# Nanobody variants against a Paenibacillus response regulator

The target is a response regulator from Paenibacillus.

Target sequence: MESKSMLYIGQDPINLQLVRYLLSKKFPHIKLIQVGSSDEAMSKLGEDSPALVLVDIQLPITEEYTIPDKLKQQADHESTPIWAVSGCVMEQDIIRAYRSGFDRYFTKPLHLLSFTHHLRRELDG

Starting nanobody, numbered sequentially along the chain: QLQLVESGGGLVQAGGSMRLSCAASRNTDLDVVGWHRQAPGKQRELVAKILRYIIQYADSVKGRFTISRDNTKNTVYLQMNSLKVEDTAVYYCAAEDQITNEEYWGQGTQVTVSS

This is the structural model for those sequences.
């Protein structure tokens, strides 16, 4: 079996714990790689090829919105799915995320049933 | 509850065109609405999706397929041009609520491209 990984970009300890718990219980074969910044993420992507990149967007105006463009500029990661997680539920923030190149947008608190469903489709293959 | 009904599928010759419709039971302007397809023996894949004016296409259909929306009819369309045999699949309409991330699916419509 191929070993798959998921890259988590963010430092929110509550959400990080939730994602770690979810993977340990539902996706024990997926390795979680956590980094705290865009620069750290780009360095890690030079070494690894995750099946999914999850970006925790902390504030409405932040460098996290540049991550999809940076990822897509690397040939090895052009098709890597990249998802946003955010506490912002405003329409303009959701639209901004999709305009910036995110493939999915999840609002906090994560709805575990729907989030798990999306993860399984993306990672179970 | 959101209900989606696909229509417009059928048999078409390679090189031909076909338009699929996805009628929604309510306004979906704030949902991500997309077309997915599943060919025999393959996993279901995204073909195109739309949120307001933001559109994404799968690489395999770029330049041949066009997704569009008619808000007066609560309907999303997929115009498929230059059809290939490999486009043969069941096509599903789906909508994703952006607050809860719940998905709603239509029943699917068969598209068969003959050589």
């Amino acid at each position: 079996m191929e070993s798959k990984s998921m890259l988590y970009i963010g430092q929110d300890p509550i959400n990080l714990q939730l994602v770690r718990y979810l993977l340990s219980k539902k996706f024990p074969h997926i390795k979680l790689i956590q980094v705290g910044s865009s620069d750290e993420a780009m360095s890690k992507l030079g070494e690894d090829s995750p099946a999914l990149v999850l970006v925790d967007i902390q504030l409405p105006i932040t460098e996290e919105y540049t991550i999809p463009d940076k990822l897509k500029q690397q040939a090895d990661h052009e098709s890597t799915p990249i998802w946003a997680v955010s506490g912002c539920v405003m329409e303009q923030d959701i639209i901004r995320a999709y305009r910036s190149g995110f493939d999915r947008y999840f609002t906090k608190p994560l709805h575990l049933l729907s989030f798990t469903h999306h993860l399984r489709r993306e990672l179970d293959g | 509850q959101l209900q989606l009904v696909e229509s417009g599928g059928g048999l078409v010759q390679a090189g031909g065109s076909m338009r699929l419709s996805c009628a929604a039971s309510r306004n979906t302007d704030l949902d991500v609405v997309g077309w997915h397809r599943q060919a025999p023996g393959k996993q279901r894949e995204l073909v195109a999706k739309i949120l307001r004016y933001i559109i994404q296409y799968a690489d395999s259909v770029k330049g041949r397929f066009t997704i569009s929306r008619d808000n007066t009819k609560n309907t999303v369309y997929l115009q498929m041009n230059s059809l290939k045999v490999e486009d043969t699949a069941v096509y599903y309409c789906a909508a994703e609520d952006q607050i809860t991330n719940e998905e709603y699916w239509g029943q699917g419509t068969q598209v068969t491209v003959s050589s």

Every structure and outcome here is a computed view of the interface, not a laboratory measurement.

## 1. T100F

In the starting design, which serves as the first lead, the backbone of CDR3 residue T100 hydrogen-bonds to target S114. With T100F, predicted binding deteriorates sharply versus the current lead. The mutant has no reliable bound arrangement, perhaps because a phenyl ring is too bulky where the loop runs close to the target.

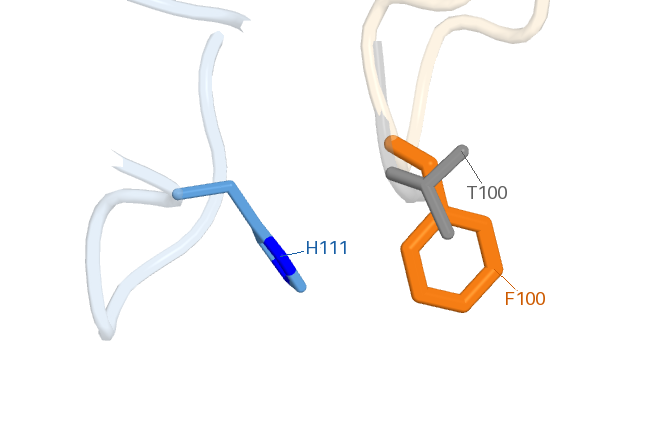
T100F beside target H111, with the old side chain gray, the new one orange and the target blue. These views use one predicted model apiece and draw its polar contacts as dashes; the discussion ignores those that don't recur across predictions.

## 2. I54E+E103S

Binder I54 in CDR2 rests against target I95, Y98 and R99. Binder E103 in CDR3 forms salt bridges with target R104 and R121 and touches H118. For the I54E+E103S variant, binding is expected to weaken greatly. No convincing complex emerges. Placing a charge on a largely nonpolar patch and removing one beside the arginines could both hurt.

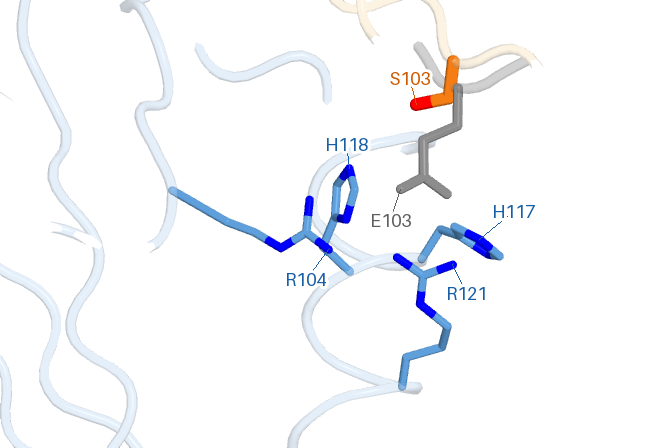
E103S overlaid on the lead's pose, with target R104, H117, H118 and R121.

## 3. N101V+E103L

Binder N101 hydrogen-bonds to the backbone of target Y105, lies against F106 and bonds through its own backbone to H118. Binder E103 pairs with target R104 and R121. If the binder undergoes N101V+E103L, its complex is predicted to form far less readily. Its placement becomes uncertain, plausibly because neither aliphatic side chain can supply the original polar bonds.

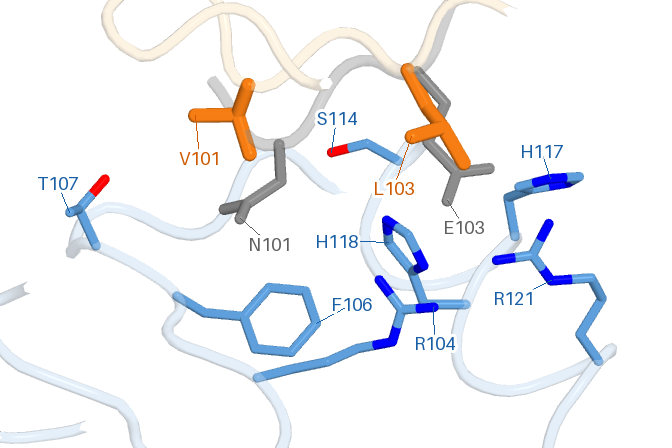
N101V+E103L overlaid on the lead's pose, with target R104, F106, T107, S114, H117, H118 and R121.

## 4. E103H

This edit changes only binder E103, the partner of target R104, H118 and R121. With E103H, modelled binding falls far below that of the current lead. No dependable pose results. Histidine is mostly neutral, so the loss suggests that these arginines need a negative charge opposite them.

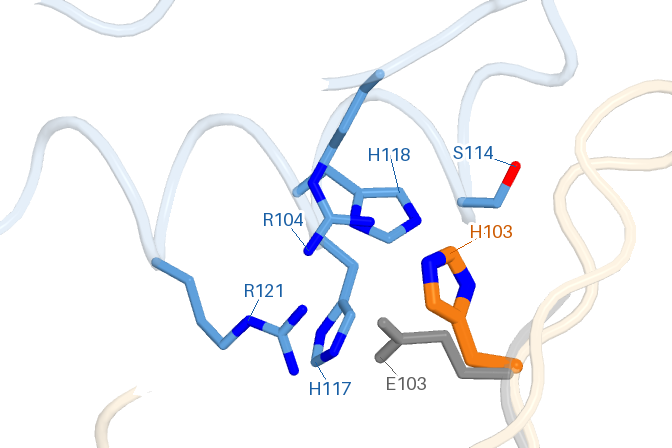
E103H overlaid on the lead's pose, with target R104, S114, H117, H118 and R121.

## 5. I54W

Binder I54 sits on the target helix bearing I95, Y98 and R99. For the I54W variant, predicted binding improves, and it becomes the current lead.

W54 covers target Y98 and R99, where a broad indole likely suits the aromatic ring and long arginine side chain. Binder R52 and Y53 now touch target I95, and R52 also leans on target E91. Binder L30 loses contact with target E91, and binder K49 loses its bond to the target D103 backbone.

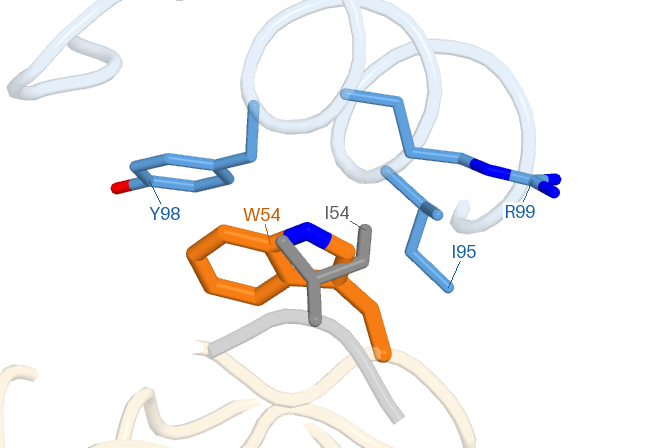
I54W with target I95, Y98 and R99.

## 6. V32W

Binder V32 in CDR1 touches target Y98. If the binder undergoes V32W, its complex is expected to form much less readily. The mutant cannot be placed with confidence. Several binder residues already surround target Y98, which may leave room for valine but not tryptophan.

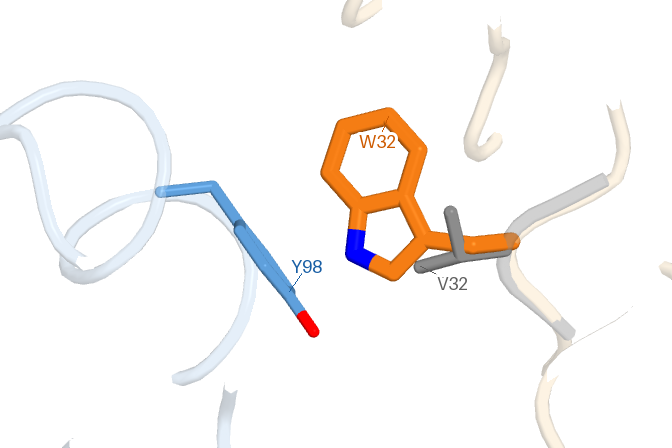
V32W overlaid on the lead's pose, with target Y98.

## 7. Y53D

Binder Y53 in CDR2 lies against target I95. With Y53D, computed binding improves over the current lead, and the edit is carried forward alongside I54W. D53 only grazes target R99, so direct contacts explain little, although attraction between the acid and the arginine may contribute.

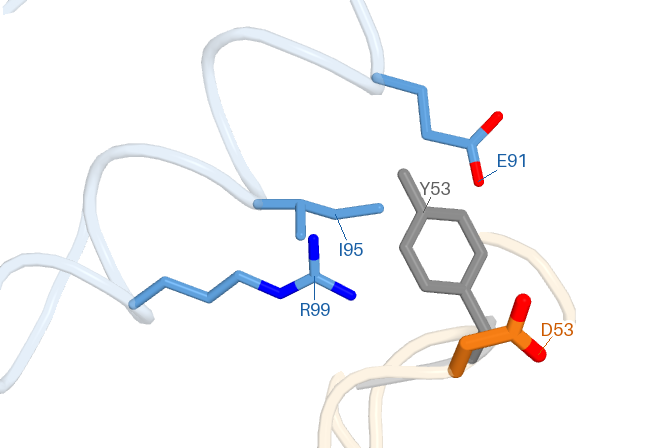
Y53D with target E91, I95 and R99.

## 8. E103H

In the I54W+Y53D lead, binder E103 still bridges target R104 and R121 and touches H118. For this E103H variant, predicted binding deteriorates severely. As in mutant 4, there is no trustworthy pose, suggesting that the CDR2 edits cannot make up for the missing charge.

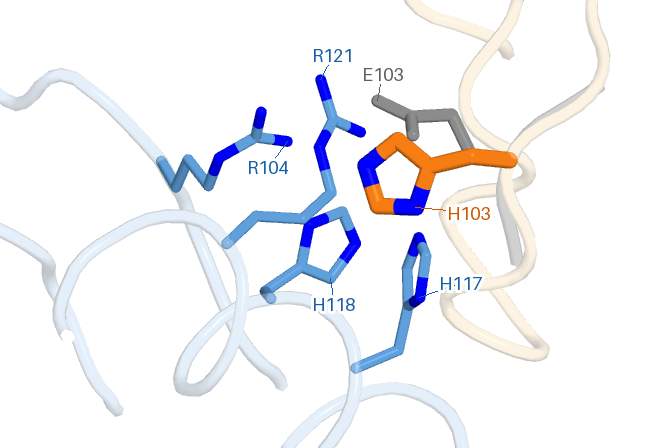
E103H overlaid on the lead's pose, with target R104, H117, H118 and R121.

## 9. I99W+N101F

Binder I99 touches target V89, and its backbone hydrogen-bonds to T107. Binder N101 engages target Y105, F106 and H118. If the binder undergoes I99W+N101F, its complex is predicted to form far less readily. The new contacts are uncertain. Phenylalanine cannot make asparagine's side-chain hydrogen bond, and either large ring could crowd the target strand.

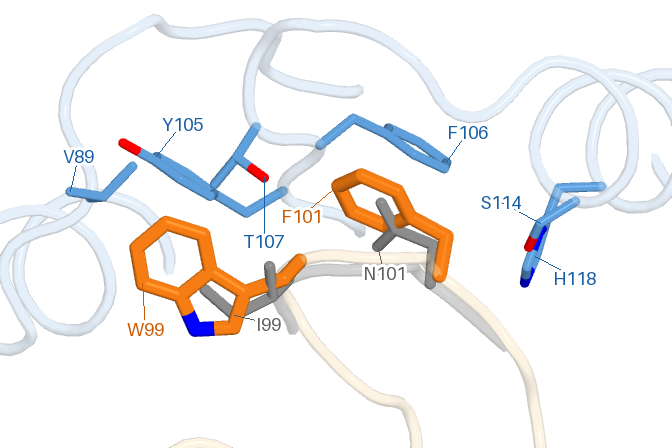
I99W+N101F with target V89, Y105, F106, T107, S114 and H118.

## 10. K49L+N101H

Binder K49 has a hydrogen bond to the target D103 backbone that comes and goes between models. Binder N101 contacts target Y105, F106 and H118. With K49L+N101H, expected binding drops steeply versus the current lead. No clear binding mode appears. Leucine lacks lysine's donor group and histidine may fit the asparagine site poorly, but the effects cannot be separated.

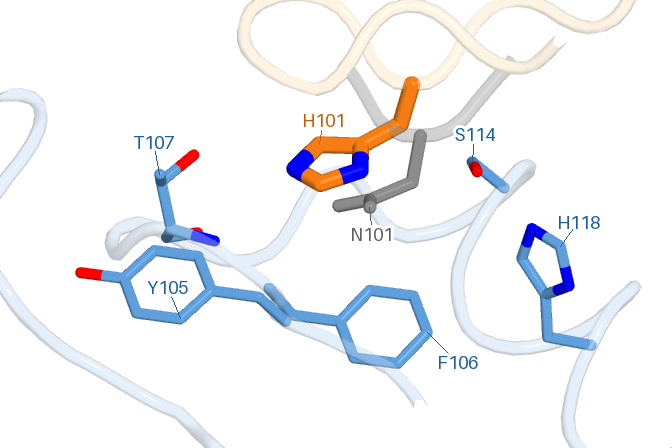
N101H with target Y105, F106, T107, S114 and H118.

## 11. R52G+Q56K

In CDR2, binder R52 forms a salt bridge with target E91 and lies against both E91 and I95. Binder Q56 has no consistent target contact. For the R52G+Q56K variant, modelled binding improves, and both edits join the current lead.

G52 only brushes target E91 and I95, binder K56 finds no steady partner, and binder L51 gains contact with target I94. Glycine may let the loop settle against the helix, though neither edit can be credited alone.

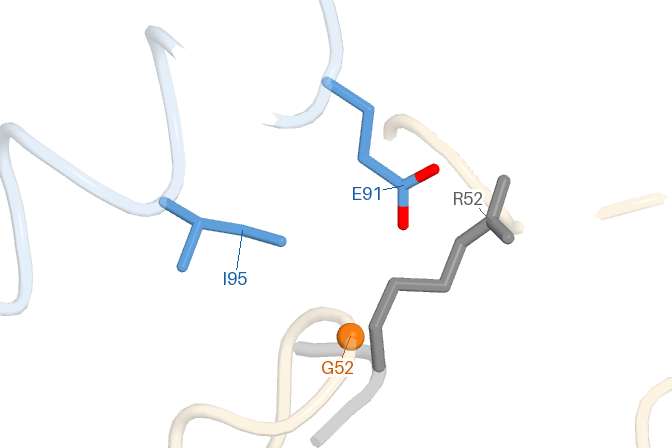
R52G with target E91 and I95.

## 12. W54I

Binder W54 covers target Y98 and R99, and this edit restores the starting residue. If the binder undergoes W54I, its complex is expected to form much less readily. I54 reaches target I95 as well as Y98 and R99, so the indole's broad face seems to matter more than touching additional residues.

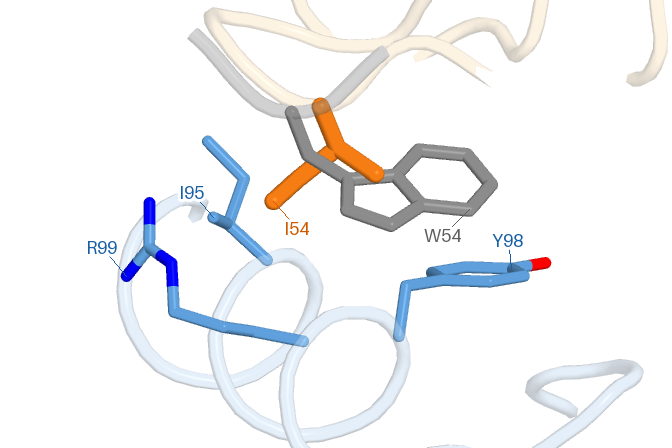
W54I with target I95, Y98 and R99.

## 13. G52R+I99F

Binder G52 skims target E91 and I95, while binder I99 contacts target V89 and T107. With G52R+I99F, predicted binding deteriorates greatly versus the current lead.

R52 regains its salt bridge to target E91 and its contact with I95. F99 keeps the old contacts and adds a backbone bond to target H111. However, binder L51 leaves target I94, which may signal a poorer fit despite the added polar bonds.

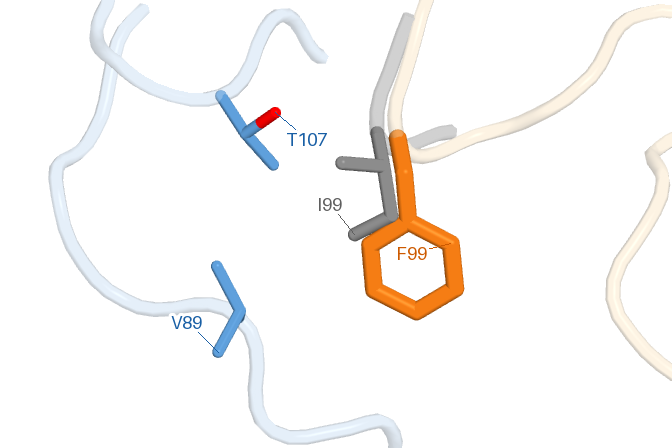
I99F with target V89 and T107.

## 14. T100N+N101D

Binder T100 rests on target H111 and bonds through its backbone to S114. Binder N101 engages target Y105, F106 and H118. For the T100N+N101D variant, computed binding weakens sharply.

N100 scarcely reaches target H111. D101 keeps target F106 and makes a backbone bond to S114, but the bonds to Y105 and H118 disappear. Aspartate lacks the amide's donor group, which may help shift the loop, though either edit could be responsible.

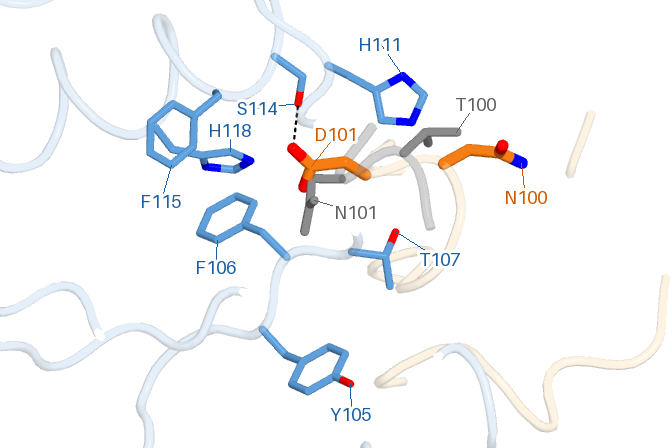
T100N+N101D with target Y105, F106, T107, H111, S114, F115 and H118.

## 15. Q98I

Binder Q98 in CDR3 lies against target I94 and Y98 and hydrogen-bonds to that tyrosine. If the binder undergoes Q98I, its complex is predicted to form far less readily.

I98 retains only target I94, which binder L51 no longer touches. Binder K49 and K56 gain polar contacts with target D103, but these do not compensate. Glutamine probably suits this site because it combines packing with a hydrogen bond.

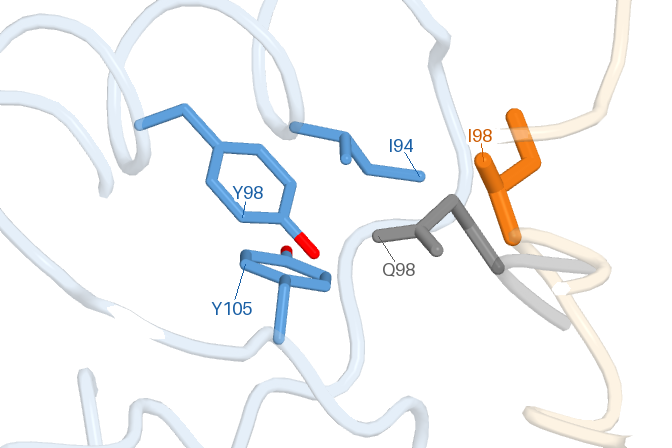
Q98I with target I94, Y98 and Y105.

## 16. W54I+I99F

Binder W54 touches target Y98 and R99, and binder I99 touches target V89 and T107. With W54I+I99F, modelled binding falls far short of the current lead.

I54 contacts target I95, Y98 and R99. F99 keeps target V89 but loses the backbone bond to T107, and binder L51 leaves target I94. W54I alone causes a large predicted loss, so the part played by I99F is unclear.

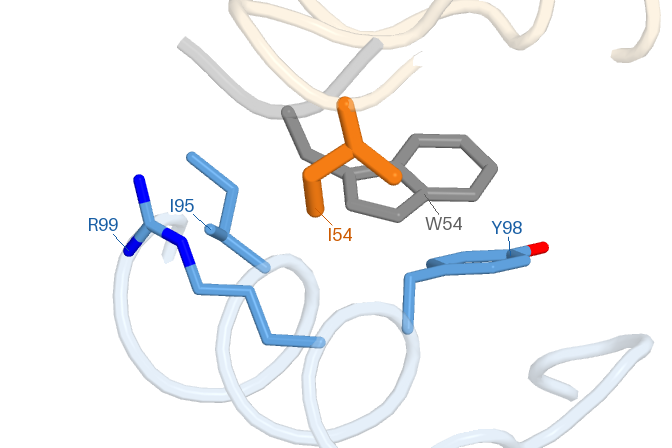
W54I with target I95, Y98 and R99.

## 17. W54I+Q98I

Binder W54 and Q98 both contact target Y98, and reach target R99 and I94, respectively. For the W54I+Q98I variant, binding is expected to deteriorate severely, as with each edit alone.

The isoleucines keep those neighbors, but the hydrogen bond to target Y98 is gone. Binder L51 loses target I94 and I95, and binder I99 loses target V89. This looser packing apparently outweighs new salt bridges from binder K49 and K56 to target D103, and a contact from binder E96 to target H118.

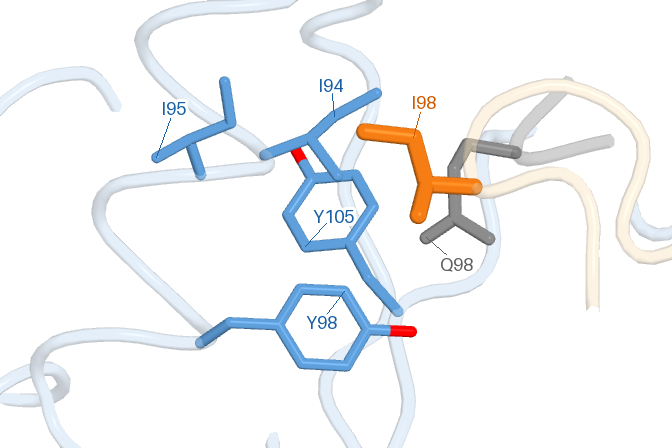
Q98I with target I94, I95, Y98 and Y105.

## 18. V32W+T100N

Binder V32 touches target Y98, while binder T100 contacts target H111 and S114. If the binder undergoes V32W+T100N, its complex is predicted to form much less readily. No reliable arrangement emerges. Crowding by W32, as suspected in mutant 6, could be enough to explain this, leaving the effect of T100N unresolved.

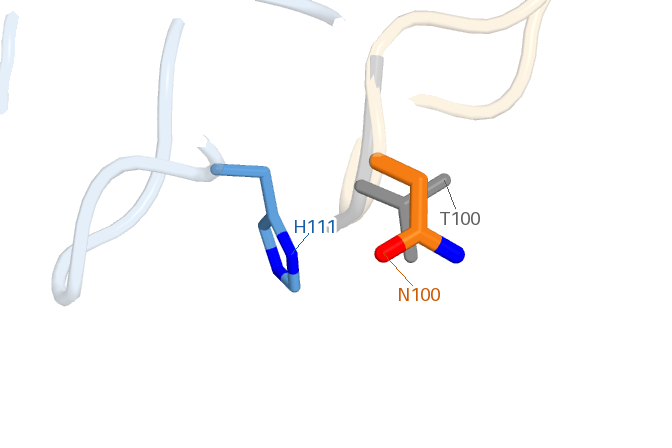
T100N with target H111.

## The overall best design

Mutant 11, carrying R52G+Y53D+I54W+Q56K, ranks highest, with predicted binding far better than the start. In its confidently modelled interface, binder D53 forms a salt bridge with target R99, binder E96 with target R104, and binder E103 with target R121.

Final sequence: QLQLVESGGGLVQAGGSMRLSCAASRNTDLDVVGWHRQAPGKQRELVAKILGDWIKYADSVKGRFTISRDNTKNTVYLQMNSLKVEDTAVYYCAAEDQITNEEYWGQGTQVTVSS

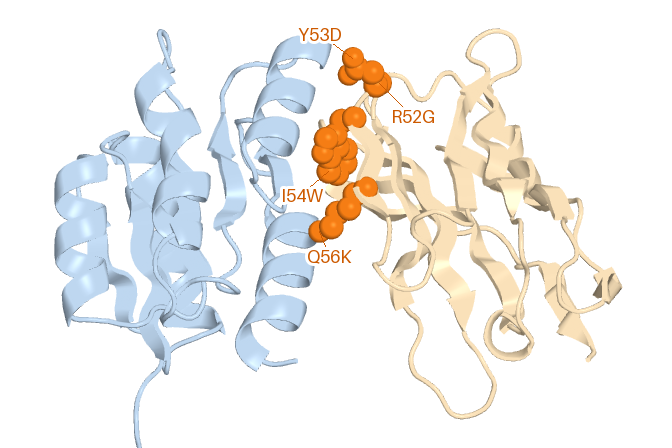
The whole final complex, with the target pale blue, the binder pale orange and side chains that differ from the start as orange spheres.

## What this target wants from a binder

On the target helix bearing I94, I95, Y98 and R99, the predictions favor a broad aromatic at binder position 54, a hydrogen-bonding glutamine at 98 and a compact side chain at 32, with binder L51 packed alongside. They prefer aspartate to tyrosine at binder position 53. Binder G52 and K56 are supported only as a pair.

Along the target's Y105–T107 strand and neighboring helix, the predictions favor keeping binder I99, T100 and N101, with an acid at binder position 103 facing the arginines. The evidence for positions 99 and 101 comes only from combined edits.

The binder edits to avoid, by these predictions, are bulky rings at 32 or 100, isoleucine at 54 or 98, and loss of the charge at 103. Extra salt bridges do not appear to repay lost packing around target I94 and Y98.